Nanobody variants against the bacterial RQC P-site tRNA stabilizing factor

Target, RQC P-site tRNA stabilizing factor: MRLDKFLKTSRVIKRRTLAKEVCDRGQVEVNGRIAKAGTVVKPGDVLLVRFGSKTLKVEILSVRENVPAKLAAEMYRLIEETT

Starting nanobody, numbered sequentially rather than by an antibody scheme: AVQLQASGGGFVQPGGSLRLSCAASGFTNNIYTSGWFRQAPGKEREFVSAIRSGSGTTYYADSVKGRFTISRDNSKNTVYLQMNSLRAEDTATYYCARDFSWMYSDPSSESNYDVWGQGTQVTVSS

Computed backbone of the complex, before any changes:
């Protein structure tokens, strides 16, 4: 699954255009490397997302498409959040 | 799947107090904003209060500031709305909701909320 689509589908970043923009600014790392919006992600990958002073670190658990909002938080495991 | 159950509504005199509860089940993640909205008969649903899970930052509509307090108990996966100094205009069905977005969430915009509980009725009568 594309990184930007994962971020939108998981509701980490609710707008896909914003998810793409955040990736294009170099604000997302996949397994410790800066990634682009089109980077393919899979279960077991670790994401680090930066926005302003906030950071979020998650492990991808699922990359299913068309996940209902009620199930979106099951797509990843929270590792760490800083504010 | 996440399910929300709002409770604690009732009949109260003006100046009285009620505490609403929003219990979540099926949830395994702590990234969310919990919001309370209300709808009086013949009116649009309006924002009341919200709390962000991580920071604990709270938000209030101007009409309830100083009277209502939102809080959470992570051990019970429950969010509370303490309503003090109740007025007739607070009469409404109160709904709790969750927004699972981490990055962008206007807590006052109901369209950002992904999951909604059933309402609980609050009636403040002279």
């Amino acid at each position: 699954m594309r990184l930007d689509k994962f971020l939108k589908t998981s509701r980490v970043i609710k707008r896909r255009t914003l998810a793409k923009e955040v990736c294009d600014r170099g604000q997302v790392e996949v397994n410790g490397r800066i990634a682009k919006a089109g980077t393919v992600v899979k279960p077991g990958d670790v994401l680090l997302v930066r926005f302003g002073s906030k950071t979020l670190k998650v492990e991808i658990l699922s990359v299913r498409e068309n996940v209902p909002a009620k199930l979106a938080a099951e797509m990843y495991r929270l590792i760490e959040e800083t504010t | 799947a996440v399910q929300l159950q709002a409770s604690g509504g009732g009949f109260v005199q003006p100046g009285g107090s009620l505490r609403l509860s929003c219990a979540a089940s099926g949830f395994t993640n702590n990234i969310y904003t919990s919001g309370w909205f209300r709808q009086a008969p013949g009116k649009e649903r309006e924002f009341v209060s919200a709390i962000r899970s991580g920071s604990g930052t709270t938000y209030y509509a101007d009409s309830v500031k100083g009277r209502f307090t939102i809080s959470r108990d992570n051990s019970k996966n429950t969010v509370y709305l303490q309503m003090n100094s109740l007025r007739a205009e607070d009469t409404a069905t109160y709904y709790c909701a969750r927004d699972f977005s981490w990055m962008y969430s206007d807590p006052s915009s109901e369209s950002n909320y992904d999951v909604w509980g059933q309402g609980t009725q609050v009636t403040v009568s002279s």

All structures and binding outcomes described here are computed predictions, not measurements.

1. D106S replaces a CDR3 aspartate that has no persistent contact with the target. Compared with the starting design, the binder carrying D106S shows essentially no change in predicted affinity. Ser106 also makes no lasting contact, which suggests that the charge here matters little to the interface. The starting design remains the incumbent, the best design so far and the basis for the next trial.

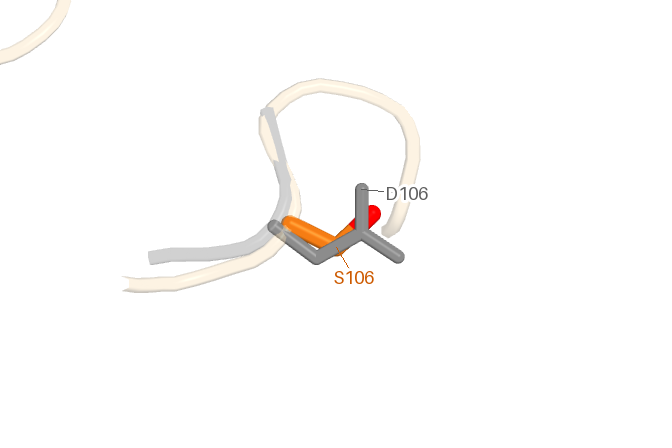
Close-up of D106S, with the old side chain gray and the new one orange; target residues, blue in close-ups, are too distant to appear here. The close-ups each come from a single predicted structure, whose polar contacts are dashed; a bond that most other predictions lack is treated as absent in the text.

2. W102K/V115S alters two CDR3 residues. Trp102 lies against target Val12, Val49, Phe51, Lys54, Thr55 and Leu56, hydrogen-bonds to Glu81 and pairs backbones with Val12, while binder Val115 rests on target Lys70. Think of W102K/V115S as a predicted downgrade to binding. The variant cannot be placed reliably on the target. Putting a charged lysine into a largely nonpolar site is a plausible cause, but the effects of the two replacements are not separated. Neither is kept.

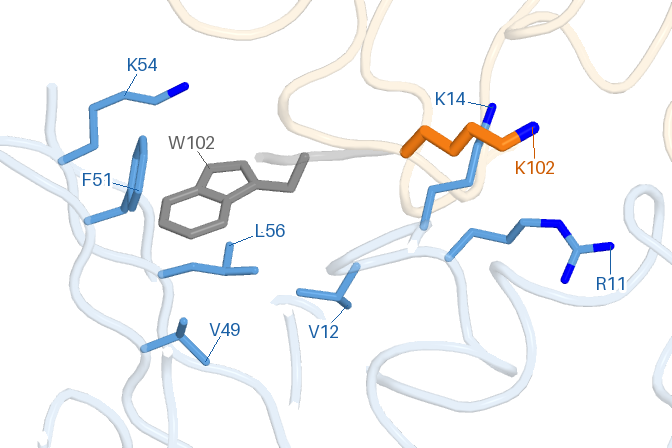
W102K, with the variant laid onto the earlier design's pose, among target Arg11, Val12, Lys14, Val49, Phe51, Lys54 and Leu56.

3. G54S adds a small polar side chain in CDR2, where Gly54 only grazes target Glu81. The replacement is expected to raise affinity for the target. Ser54 lightly touches target Glu81 and Thr83. Such marginal contacts hardly explain the gain, although serine may suit this polar edge or restrain the loop more than glycine does. The G54S variant becomes the incumbent.

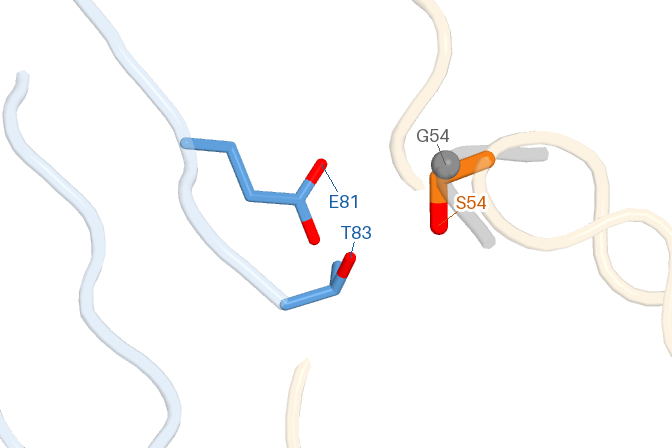
G54S beside target Glu81 and Thr83.

4. V115N puts an amide in place of the CDR3 valine that rests on target Lys70. The mutant is predicted to bind far less avidly than the incumbent. No dependable bound arrangement emerges. Valine probably complements the hydrocarbon portion of the lysine side chain, a role for which polar asparagine is poorly suited. Val115 stays.

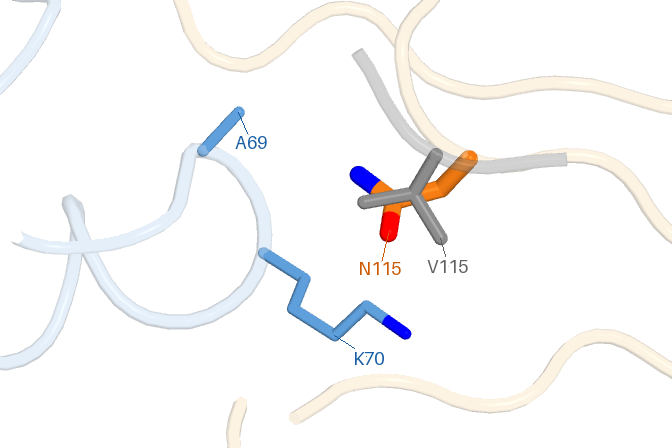
V115N beside target Ala69 and Lys70.

5. D114H replaces the CDR3 aspartate that forms salt bridges with target Arg11 and Lys14 and contacts Ala69. Relative to the incumbent, the binder carrying D114H shows a large loss of predicted affinity. Its position on the target is uncertain. Histidine is bulkier and mostly neutral, so the likely cost is the loss of a negative partner for these basic residues. Asp114 is retained.

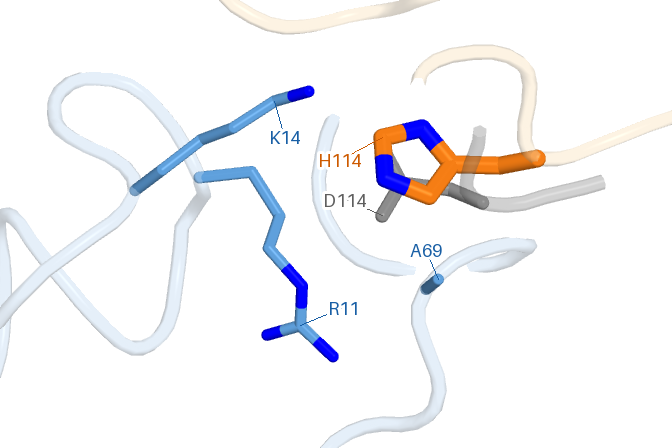
D114H with target Arg11, Lys14 and Ala69.

6. S101Y introduces an aromatic ring in CDR3 where Ser101 sits against target Lys14. This amounts to a major downgrade to modelled binding. The prediction does not settle on a bound geometry. Tyrosine may be too large for a position immediately beside the stretch of loop that pairs with the backbone of target Val12. The incumbent keeps Ser101.

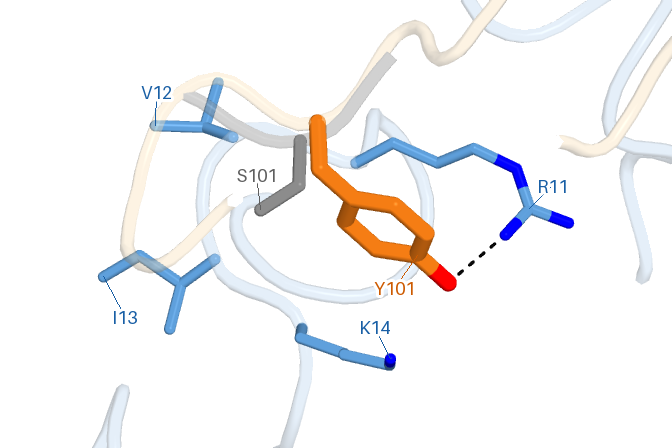
S101Y alongside target Arg11, Val12, Ile13 and Lys14.

7. F100L/M103L places leucine at two CDR3 positions. Phe100 brushes target Arg11 and Ala69, whereas binder Met103 contacts target Ile13, Leu18, Val22 and Phe51 and shares a backbone hydrogen bond with Val12. Together, the replacements are expected to raise affinity greatly. Leu100 lightly touches target Arg11, Ala69 and Ala72, and Leu103 keeps the backbone bond and the contacts with target Ile13 and Phe51. Elsewhere, binder Asp114 gains packing against target Lys14, and binder Ile31 loses contact with target Tyr76. Since Leu103 reaches less of the target than methionine does, a better fit seems more likely than broader contact, but this trial cannot apportion the credit. Both replacements pass into the new incumbent.

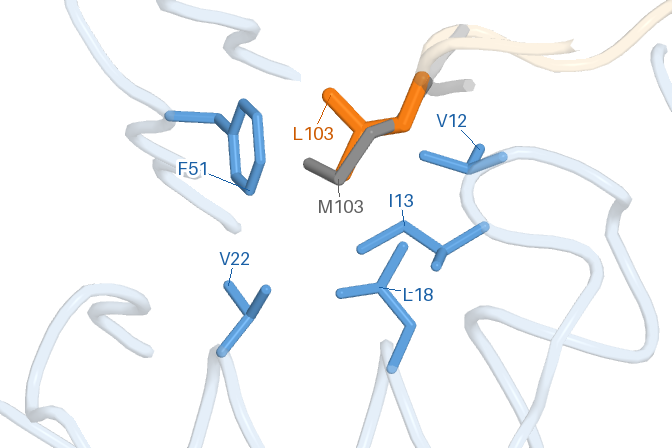
M103L with target Val12, Ile13, Leu18, Val22 and Phe51.

8. L103K exchanges the CDR3 leucine that lies against target Ile13 and Phe51, and bonds to the Val12 backbone, for lysine. By prediction, the mutant should bind much less avidly than the incumbent. No trustworthy complex is obtained. The probable penalty is that of stripping water from a charged amine on a hydrophobic patch. Leu103 stays.

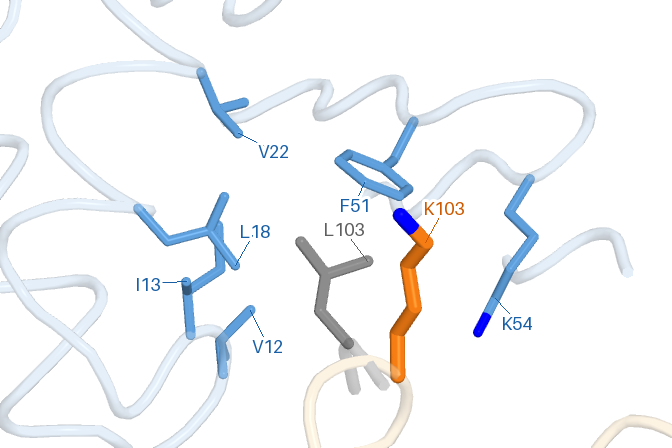
L103K, superimposed on the earlier design's pose, with target Val12, Ile13, Leu18, Val22, Phe51 and Lys54.

9. I31Y enlarges the CDR1 residue that contacts target Leu56, Leu78 and Glu81. Compared with the incumbent, the binder carrying I31Y shows a loss of computed affinity. Tyr31 still meets target Leu56 and Glu81 and hydrogen-bonds to Tyr76, but target Leu78 is now contacted by binder Asn29 instead. Binder Ser54 and Trp102 both lose the hydrogen bonds that they make to target Glu81 in the incumbent. The ring appears to disturb its neighbours by more than its new bond repays, and the replacement is dropped.

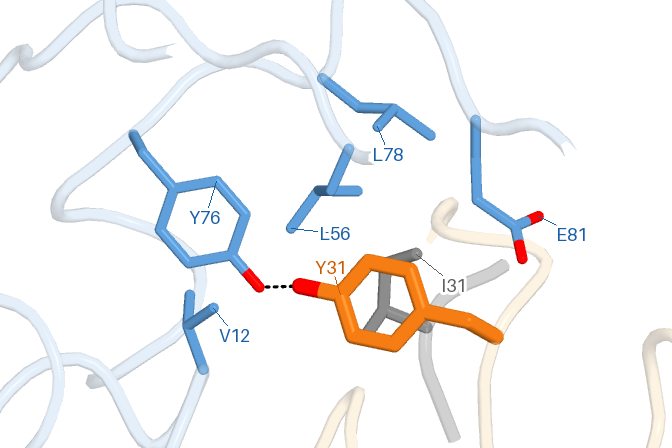
I31Y among target Val12, Leu56, Tyr76, Leu78 and Glu81.

10. D114E lengthens the acidic CDR3 side chain that, in the incumbent, lies against target Lys14 and forms a salt bridge with it. Think of D114E as roughly neutral for predicted binding. Glu114 pairs with target Arg11 instead and contacts Ala69, while binder Leu100 settles against target Arg11. Set beside D114H, this suggests that keeping a negative charge matters more than which basic residue it engages. The incumbent continues with Asp114.

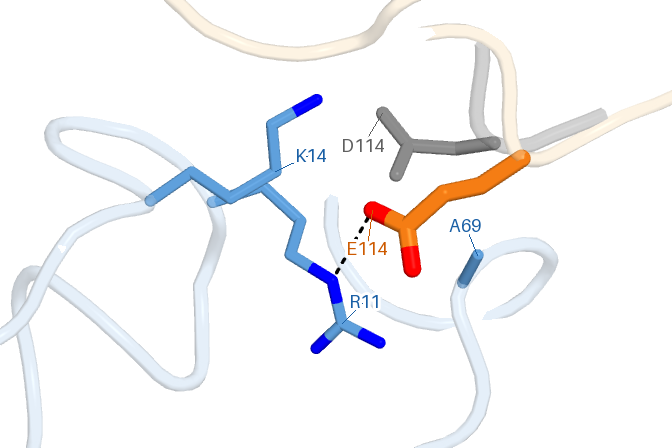
D114E with target Arg11, Lys14 and Ala69.

11. N29L/N30I makes adjacent CDR1 residues hydrophobic. Asn29 hydrogen-bonds to target Tyr76, and Asn30 only skims target Leu78 and Glu81. The pair of replacements is expected to lower affinity sharply. The variant's placement is too uncertain to assign contacts. Loss of the Asn29 amide may contribute, as may a change in loop shape from the branched isoleucine, but neither replacement is tested alone. Both asparagines are retained.

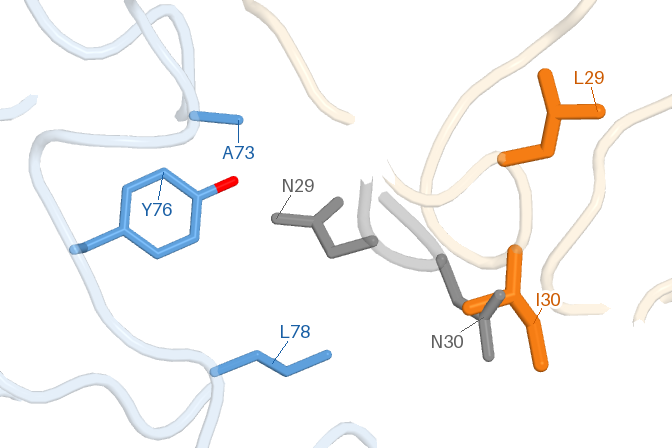
N29L/N30I, laid onto the earlier design's pose, near target Ala73, Tyr76 and Leu78.

12. S54H replaces the CDR2 serine that hydrogen-bonds to target Glu81 in the incumbent. The mutant is predicted to bind far less avidly. It adopts no well-defined position on the target. With serine ranking above glycine and far above histidine, the site seems to favor a small polar group and may lack room for a ring. Ser54 stays.

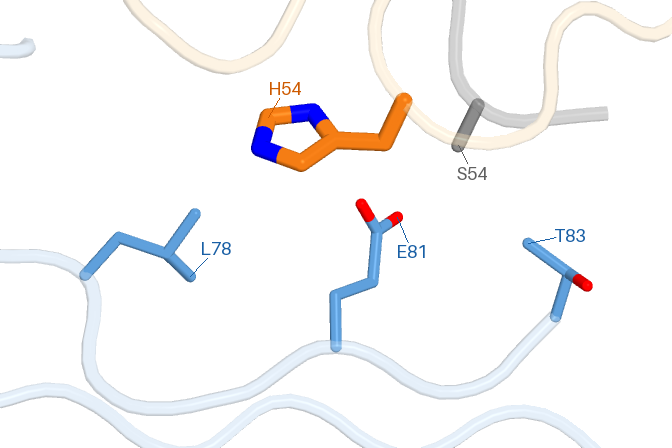
S54H near target Leu78, Glu81 and Thr83.

13. L100W installs tryptophan in CDR3 where Leu100 makes glancing contact with target Arg11, Ala69 and Ala72. Against the incumbent, the binder carrying L100W shows reduced predicted affinity. Trp100 presses against target Arg11 and Ala73 and hydrogen-bonds to the Ala69 backbone. However, target Lys70 loses its packing with binder Ala1 and its backbone bond with binder Val2, and binder Asn29 no longer bonds to target Tyr76. The indole probably makes its own contacts at the expense of those nearby. Leu100 is retained.

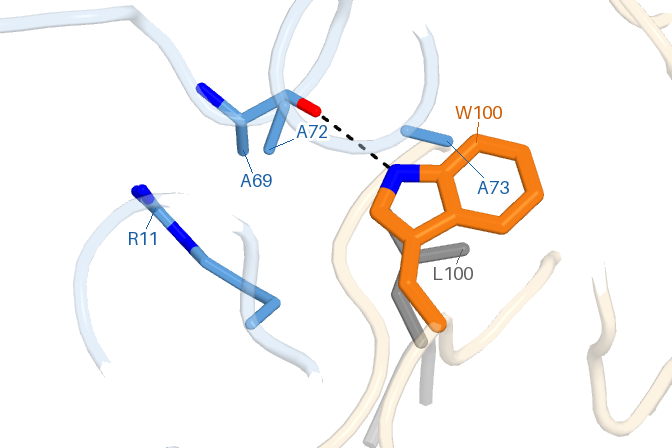
L100W with target Arg11, Ala69, Ala72 and Ala73.

14. L103M restores the starting methionine where Leu103 contacts target Ile13 and Phe51 and pairs backbones with Val12. The reversion counts as a downgrade to modelled binding. Met103 has the same partners, so the contacts do not explain the difference, although the less flexible leucine may cost less to hold in place. This trial isolates position 103 and supports a contribution from M103L in trial 7, without establishing what F100L does alone. The incumbent keeps Leu103.

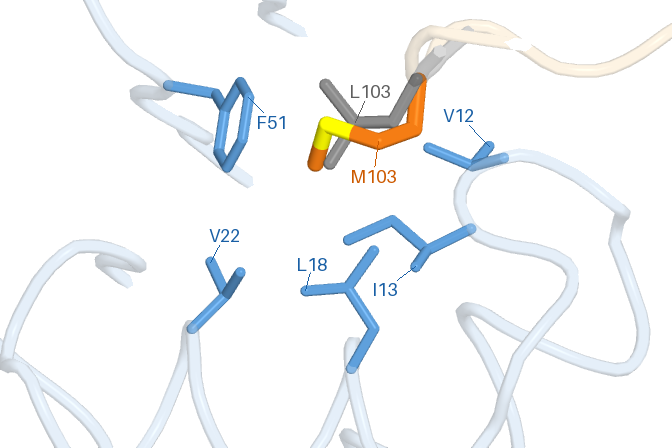
L103M with target Val12, Ile13, Leu18, Val22 and Phe51.

15. Y104P puts proline in place of a CDR3 tyrosine that, in the incumbent, just reaches target Lys54. The replacement is expected to increase affinity for the target. Pro104 has no sustained target contact. Binder Ile31 regains target Tyr76 and gives up Glu81, and binder Ser54 loses its hydrogen bond to target Glu81. These shifts offer no clear explanation, but proline may help hold the neighbouring Trp102 and Leu103 in their bound conformation. The Y104P variant becomes the incumbent.

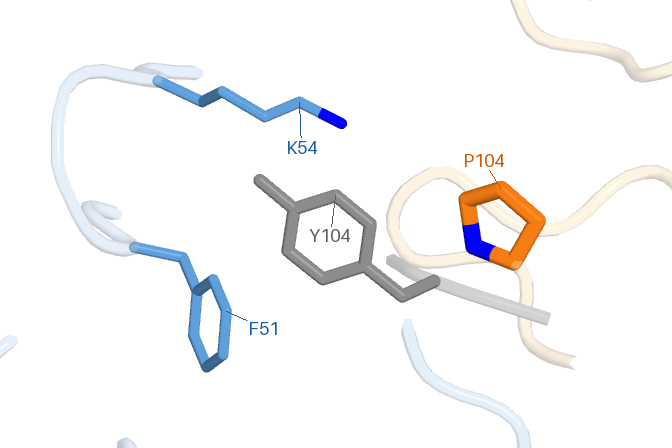
Y104P near target Phe51 and Lys54.

16. N112D adds a negative charge at a CDR3 residue whose backbone hydrogen-bonds to target Lys14. By prediction, the mutant should bind about as avidly as the incumbent. Asp112 keeps that bond and forms no salt bridge. Because the interaction runs through the binder's main chain, exchanging similarly shaped side chains presumably has little effect. Asn112 stays.

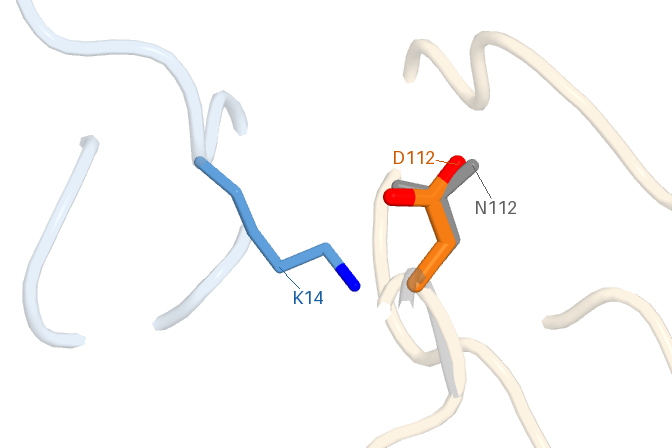
N112D beside target Lys14.

17. W102F substitutes a smaller aromatic ring in CDR3. Trp102 contacts target Val12, Val49, Arg50, Phe51, Lys54, Thr55, Leu56 and Glu81, hydrogen-bonding through its backbone to Val12 and Lys54 and through its side chain to Glu81. Compared with the incumbent, the binder carrying W102F shows a large drop in predicted affinity. Phe102 keeps the Val12 backbone bond and much of the packing, but loses target Arg50, Phe51 and Glu81 and the bond to Lys54. Binder Val2 also loses its packing against target Lys70, and binder Asn29 its bond to target Tyr76. A close approach of like charges, binder Arg52 and target Lys54, disappears, evidently without compensating. The site likely needs both the breadth of the indole and its hydrogen-bond donor, and Trp102 is retained.

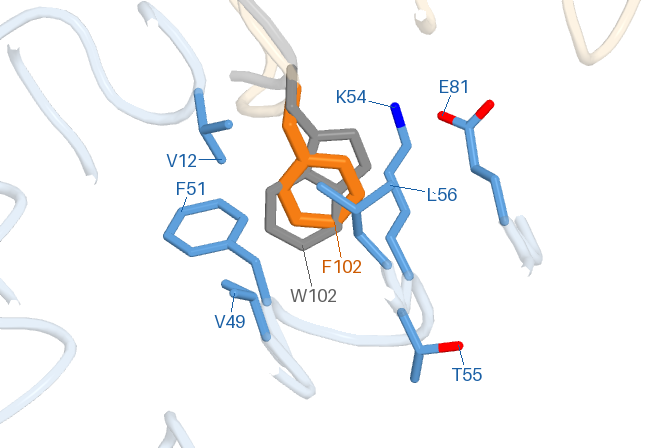
W102F among target Val12, Val49, Phe51, Lys54, Thr55, Leu56 and Glu81.

The best design overall carries G54S/F100L/M103L/Y104P. Its interface is modelled with confidence, and its predicted binding is far better than that of the starting nanobody.

Final nanobody: AVQLQASGGGFVQPGGSLRLSCAASGFTNNIYTSGWFRQAPGKEREFVSAIRSSSGTTYYADSVKGRFTISRDNSKNTVYLQMNSLRAEDTATYYCARDLSWLPSDPSSESNYDVWGQGTQVTVSS

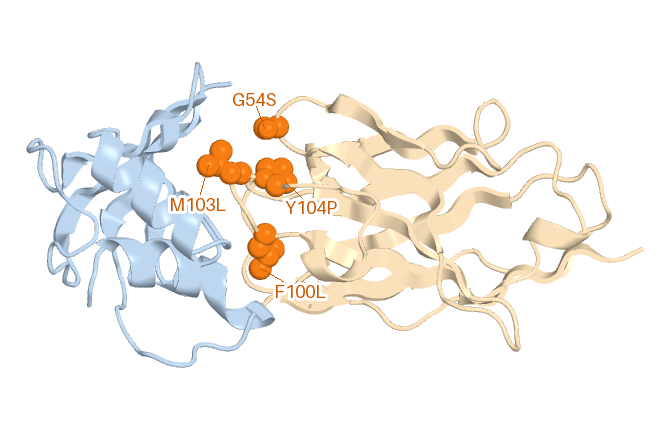
The whole final complex, with the target pale blue, the binder pale orange and the side chains that differ from the start as orange spheres.

For this target, the predictions favor a CDR3 that pairs with the backbone of target Val12 and covers the adjoining nonpolar surface. Tryptophan at binder position 102 spans target Val49, Phe51 and Leu56 while bonding to Glu81, and leucine at 103 suits target Ile13 and Phe51 better than methionine does. The basic patch of target Arg11 and Lys14 calls for acidic partners, supplied by binder Asp99 and by either aspartate or glutamate at 114. Binder Val115 and the N-terminal Ala1 and Val2 engage target Lys70, while Asn29 and Ile31 of CDR1 meet the region around target Tyr76.

Around these contacts, the favored binder has serine at 54 and 101, leucine rather than tryptophan at 100, and proline at 104, while positions 106 and 112 tolerate the replacements tried. The predictions argue against bulky rings at 31, 54 and 101, lysine at 103, a smaller ring at 102, histidine in place of the acid at 114, a polar residue at 115, and making 29 and 30 hydrophobic together. They also caution against judging a larger side chain by its own new contacts, since it may displace those of its neighbours.